# Nanobody edits against a Nitrosomonadales PIN-domain protein

The target is a putative nucleic acid-binding PIN-domain protein from Nitrosomonadales.

Target sequence: MPAKAFIDTNIVIYSLGPNSAKATLAAPLFADHPTISTQVLSETANVARKKLAMPLSEIGKLLAMLEATCRVEIVTPATMHRALDISGRHGFSWFDSLIVASALEAGCDALYTEDLQHGQVLEGKLTVTNPFSV

Starting nanobody, numbered sequentially: QVQLQESGGGLVQPGGSLRLSCAASGRTDDILIGSWFRQAPGKEREFVAVAVRLGDRTFYADSVQGRFTVSRDDAKNTVYLQMNSLKPEDTAVYYCAILLRLSSRGFADYWGQGTQVTVSS

Co-folded model of the target and the binder:
């Protein structure tokens, strides 16, 4: 297990879902207080509101659960400028670049996501890991 | 293709109980979240309950808190809604809904056909 892992939004949402192969592989990633960001919280809340029509009070409880389970990094203007550099260097989408920037700023060794190339090492430090490809 | 099969609706007297089931089948690999909604005549569809795997937590609309219990059977890809102390205000079509992954940041909701619950006054 990497010493410090960052969890992308899609992995968080799989961990909330029913027991599929992907949910089963995602759930253990939360055992040791992995890192997420305020972007991950925001995207999760948006899915809950727009797709599940959850009441705002229940979304608040869902976010509180994630905050208790995970270490939360704050997306700042510095994060956004780092994401611009990452987008220029690697051609990632804006929101993927923000996730990568947050993971690097947090000093993570692994980024768990379904969306980027499994096994890619970014900035000599951050290994992109798709937990479903293994 | 994902198929959702809701069951367990019916007519019940106030104070009675019903248990709804929602079974998912077909291509279930990308199913993310299963939840219950309801829609009464002339009203907008509203959230009822969801059981999430992480933390083994459940979330409820205020109107059903303490009376309804959501649970899941992961081996069967089935979500249940136990409805106790039913009131006429609970009369609605009850829907099971899931999220499917479309793209990197995109999700789509998919809904069952619904099952009618009628609580006679």

All structures and binding outcomes here are computed predictions, with no affinity measurements behind them.

## Ile33Pro

Ile33Pro left the modelled interaction essentially unchanged, so the starting design remained the template. In CDR1, isoleucine had touched the target's Leu16 and Leu52. Proline kept Leu16 but traded Leu52 for Ile13 and Gly17, apparently an even exchange.

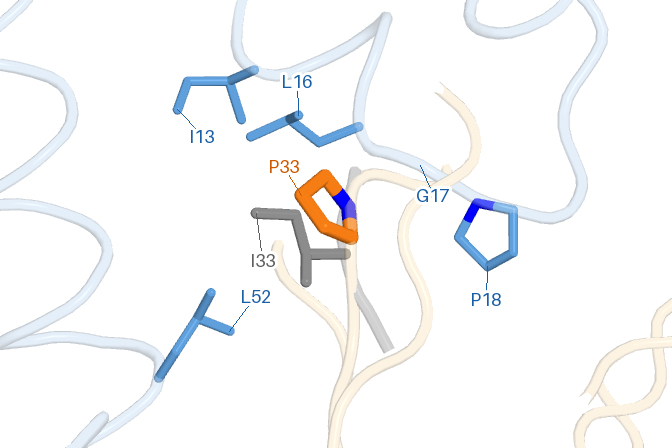
Ile33Pro near the target's Ile13, Leu16 and Gly17, with the old side chain gray, the new one orange and target residues blue. Only one of the repeated predictions is pictured each time, with dashes for its possible hydrogen bonds; the description keeps to bonds found in a majority of the models.

## Val52Phe

Val52Phe was disfavored by the calculation and dropped. This CDR2 valine had rested against the target's Leu16 and Met65. The mutant could not be placed reliably, so whether the ring fitted poorly in this template remained uncertain.

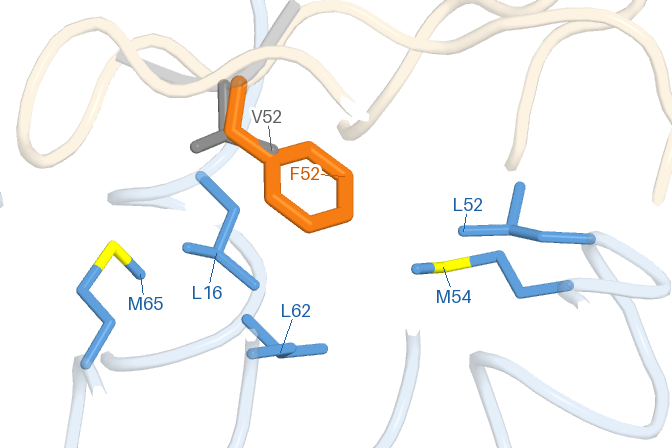
Val52Phe with the target's Leu16, Leu52, Met54, Leu62 and Met65.

## Phe59Lys

With Phe59Lys, the modelled interaction got weaker. The CDR2 ring had covered the target's Met54, Glu58, Lys61 and Leu62. No dependable binding geometry emerged, but lysine plausibly sacrificed broad nonpolar contact despite the nearby glutamate. Phe59 stayed.

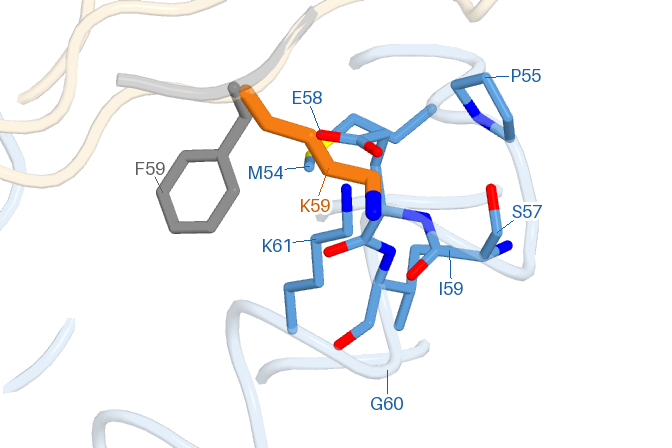
Phe59Lys laid onto the template's pose, near the target's Met54, Glu58 and Lys61.

## Val50Ala

Val50Ala weakened the modelled interaction and was discarded. The CDR2 valine had only grazed the target's Met54, and the mutant's placement was uncertain, so the contacts did not explain the loss.

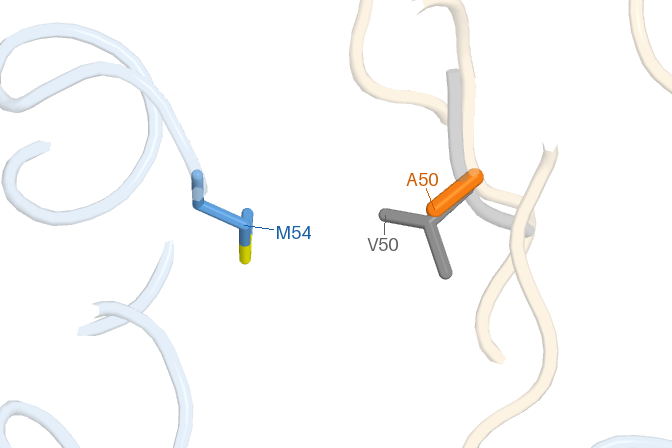
Val50Ala beside the target's Met54.

## Ile31Arg/Phe59Val/Arg101Tyr

The calculation disfavored Ile31Arg/Phe59Val/Arg101Tyr, and the template stood. Ile31 in CDR1 had brushed the target's Ser20, Phe59 had covered the patch around Met54, and Arg101 in CDR3 had formed salt bridges with Glu114 and Asp115. Without a trustworthy complex, no single edit could be blamed.

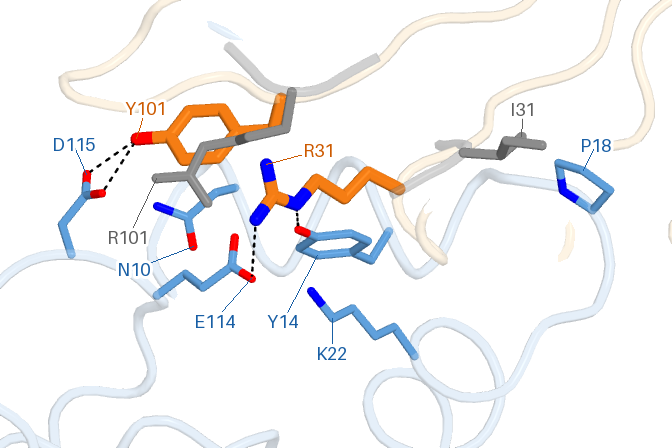
Arg101Tyr and Ile31Arg with the target's Asn10, Pro18, Glu114 and Asp115.

## Leu54Trp/Arg101Pro/Phe107Tyr

Leu54Trp/Arg101Pro/Phe107Tyr gave a weaker modelled interaction and was set aside. The binder's Leu54 had nestled among the target's Leu16, Phe30 and Met65, and Phe107 against Ile13 and Val47. Tryptophan may have crowded its site, or proline distorted CDR3 while removing Arg101's charge, but the predicted arrangement was too uncertain to tell.

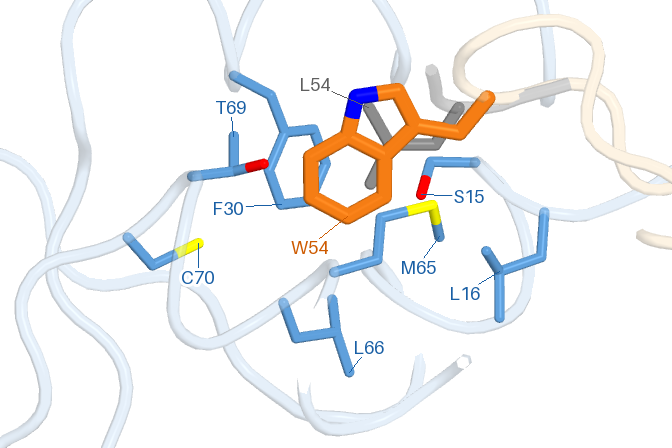
Leu54Trp with the target's Leu16, Phe30 and Met65.

## Val52Met/Arg101Met

Val52Met/Arg101Met was disfavored in the model and not kept. It lengthened the side chain facing the target's Leu16 and removed the charge facing Glu114 and Asp115. Neither effect could be assessed, since the binding mode was unresolved.

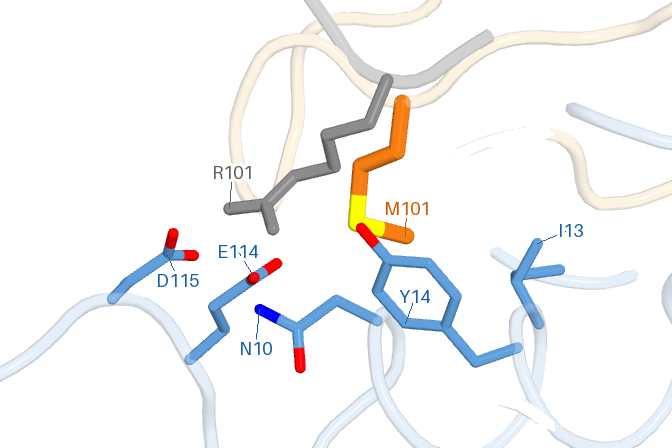
Arg101Met near the target's Asn10, Glu114 and Asp115.

## Phe107Tyr

Phe107Tyr alone strengthened the modelled interaction and became the template. Like phenylalanine, this CDR3 tyrosine contacted the target's Ile13 and Val47 and made a backbone hydrogen bond to Lys51. It also leaned against Lys51, which may explain the gain: a ring with a polar tip suits a nonpolar patch bordered by charge.

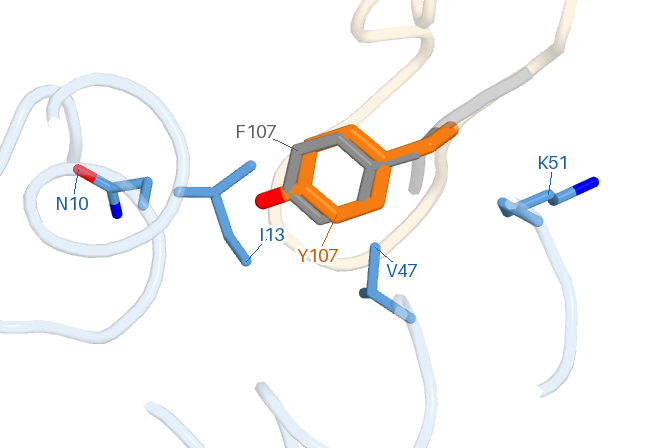
Phe107Tyr among the target's Asn10, Ile13, Val47 and Lys51.

## Ile33Pro/Val52Phe

The calculation favored Ile33Pro/Val52Phe, and both edits were carried forward. Pro33 again exchanged the target's Leu52 for contacts around Ile13, Leu16 and Gly17. The binder's Phe52 reached the target's Leu16, Leu52, Met54 and Leu62, where valine had reached only Leu16. A like-charge approach between the binder's Asp30 and target Glu114 also disappeared.

Neither edit had helped alone. Proline may have made room for the ring, although Tyr107 was also new since those mutants.

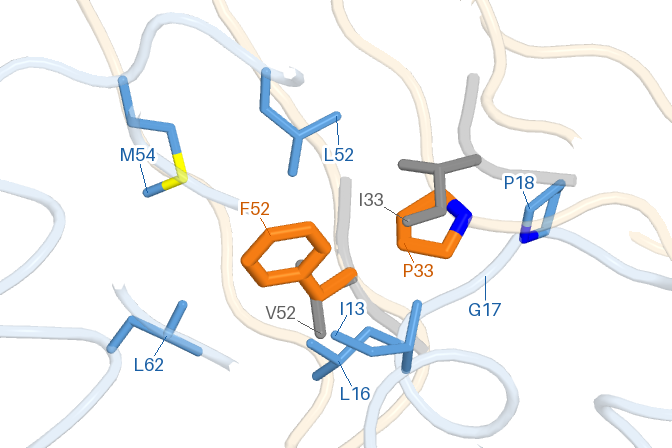
Ile33Pro and Val52Phe with the target's Ile13, Leu16, Leu52, Met54 and Leu62.

## Asp29Leu/Asp30Glu

Asp29Leu/Asp30Glu made the modelled interaction much weaker and was rejected. In CDR1, Asp29 had made backbone-mediated hydrogen bonds with the target's Ser20 and Lys22, whereas leucine merely lay against Ala21 and Lys22. Glu30 gained a salt bridge to Lys22, which apparently could not compensate.

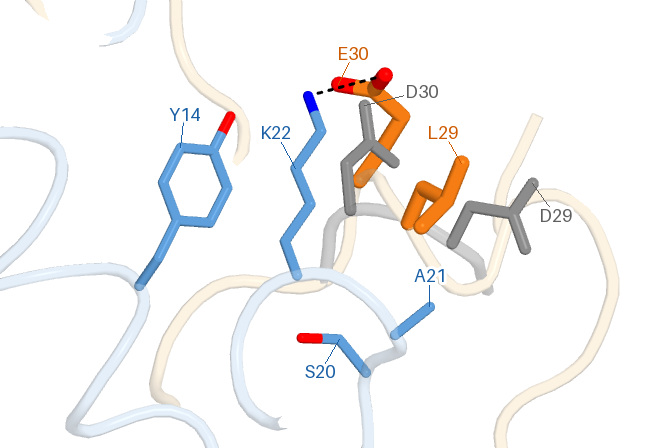
Asp29Leu and Asp30Glu beside the target's Ser20, Ala21 and Lys22.

## Leu100Arg/Arg101Tyr/Gly106Ser

With Leu100Arg/Arg101Tyr/Gly106Ser, the modelled interaction got stronger, and all three CDR3 edits entered the template. Tyr101 gave up arginine's salt bridges to the target's Glu114 and Asp115, but lay against Asn10 and Asp115 and hydrogen-bonded to the latter. The binder's Ser104 lost its own bond to Asp115. Positions 100 and 106 had no consistent target contact before or after, but could have shaped the loop, so the credit remained shared.

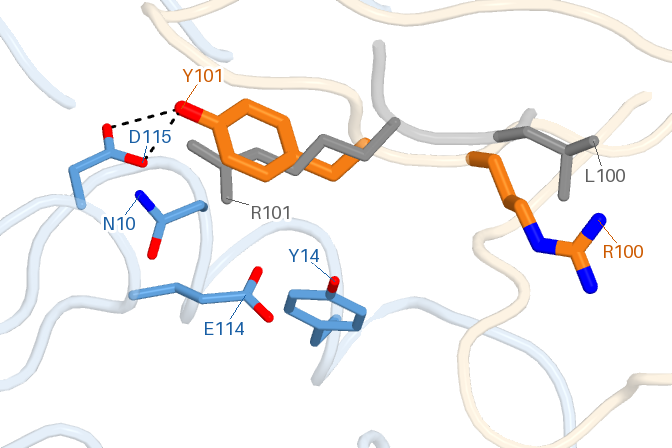
Arg101Tyr and Leu100Arg with the target's Asn10, Tyr14, Glu114 and Asp115.

## Ser103Gly

Ser103Gly was favored by the calculation and joined the template. Serine had made no lasting contact, and glycine only skimmed the target's Asp115. That hardly explained the gain, though glycine may have eased a turn in CDR3.

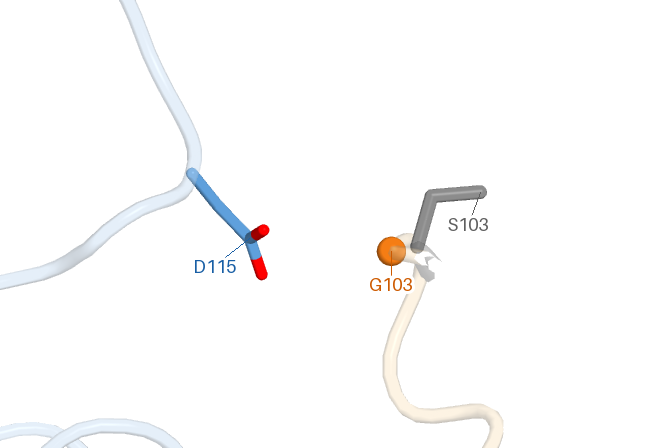
Ser103Gly near the target's Asp115.

## Arg53Leu

Arg53Leu made little difference to the modelled interaction, so the template kept arginine. Leucine lost this CDR2 position's hydrogen bonds to the target's Asn19 and Thr24, but preserved the backbone bond to Leu16 and contact with Asn19. A new bond from the binder's Asp74 to Asn19 may have offset the loss.

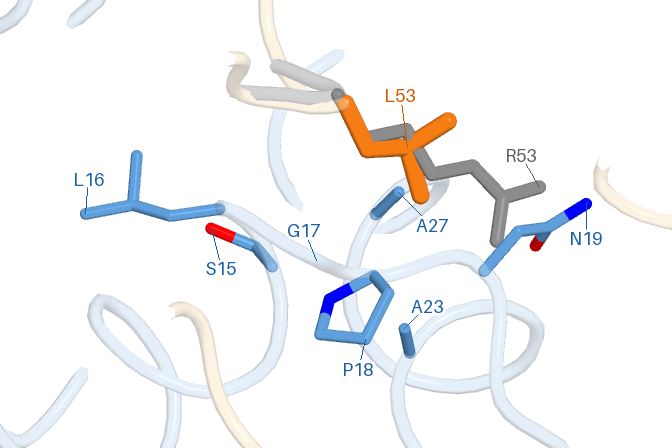
Arg53Leu near the target's Leu16, Asn19 and Ala23.

## Leu99Trp

After Leu99Trp, the modelled interaction was far weaker, and leucine stayed. Tryptophan retained this CDR3 position's contacts with the target's Lys51 and Leu52 and added Ile13 and Val47. However, the binder's Ser35 lost its hydrogen bond to the target's Leu52 backbone, and Val50 and Phe52 lost target Met54. The bulky ring probably displaced its neighbors.

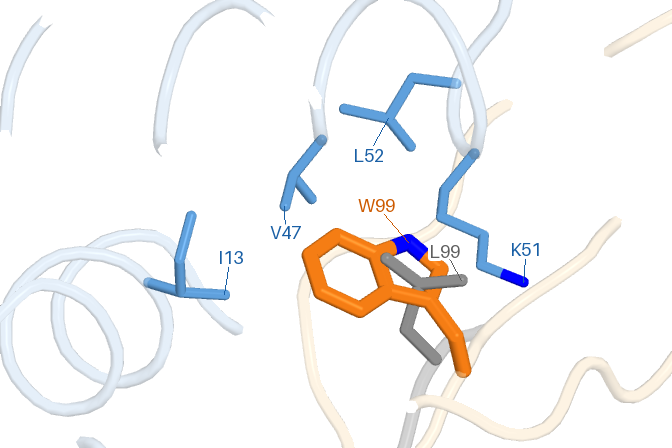
Leu99Trp with the target's Ile13, Val47, Lys51 and Leu52.

## Asp29Glu/Val50Arg/Arg57Glu

Asp29Glu/Val50Arg/Arg57Glu was strongly disfavored by the calculation and left behind. Glu29 kept a backbone bond to the target's Lys22 but lost the one to Ala21. In CDR2, Glu57 touched target Met65 as arginine had, while Arg50 put a charge against the target's nonpolar Leu52 and Met54. Ser35 again lost its hydrogen bond, and framework Phe47 lost target Ala53 and Met54. Crowding by Arg50 was plausible but never isolated.

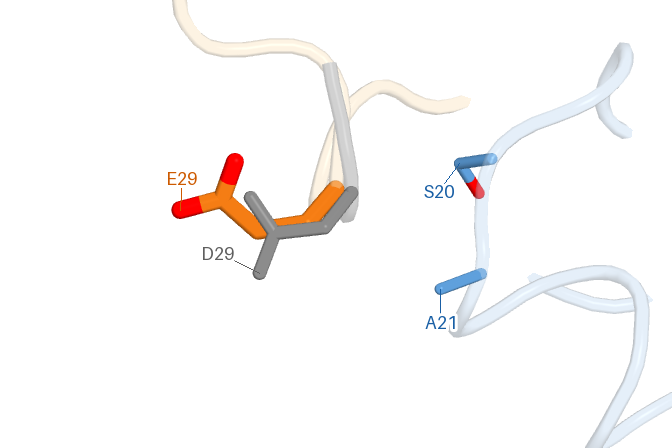
Asp29Glu beside the target's Ser20 and Ala21.

## The final design and what the target wants

The best design carried Ile33Pro/Val52Phe/Leu100Arg/Arg101Tyr/Ser103Gly/Gly106Ser/Phe107Tyr. Its modelled interaction was much stronger than the starting design's, with a confidently predicted interface.

Final sequence: QVQLQESGGGLVQPGGSLRLSCAASGRTDDILPGSWFRQAPGKEREFVAVAFRLGDRTFYADSVQGRFTVSRDDAKNTVYLQMNSLKPEDTAVYYCAILRYLGSRSYADYWGQGTQVTVSS

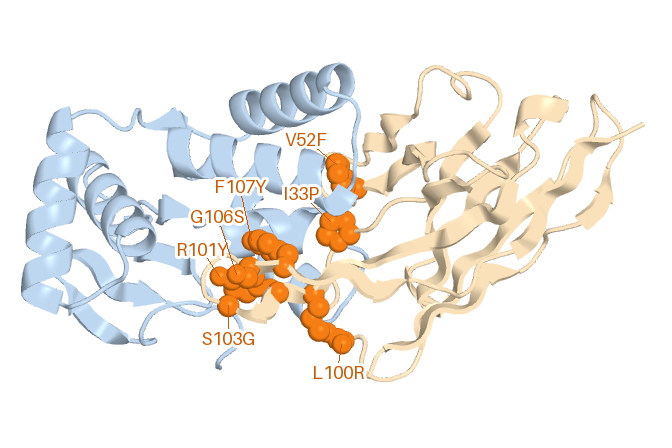
The final complex, with the target pale blue, the binder pale orange and changed side chains as orange spheres.

The predictions favored nonpolar coverage of the target's Ile13, Leu16, Leu52, Met54 and Leu62, supplied by the binder's Pro33 and Phe52 together, alongside Val50, Leu54, Phe59 and Leu99. In CDR3 they favored tyrosine at 107 beside target Lys51, glycine at 103 and, with its companion edits, tyrosine at 101 against target Asp115.

Polar anchors included the binder's Asp29 and Ser35, both bonded to the target's backbone, and the never-edited Arg105, which paired with target Asp8, Glu43 and Asp96. Position 53 tolerated arginine or leucine, both preserving its backbone bond.

The predictions argued against tryptophan at 99, alanine at 50 and lysine at 59, and, less cleanly, against arginine at 50 or replacing Asp29. Added contacts were disfavored when they came with the loss of backbone hydrogen bonds.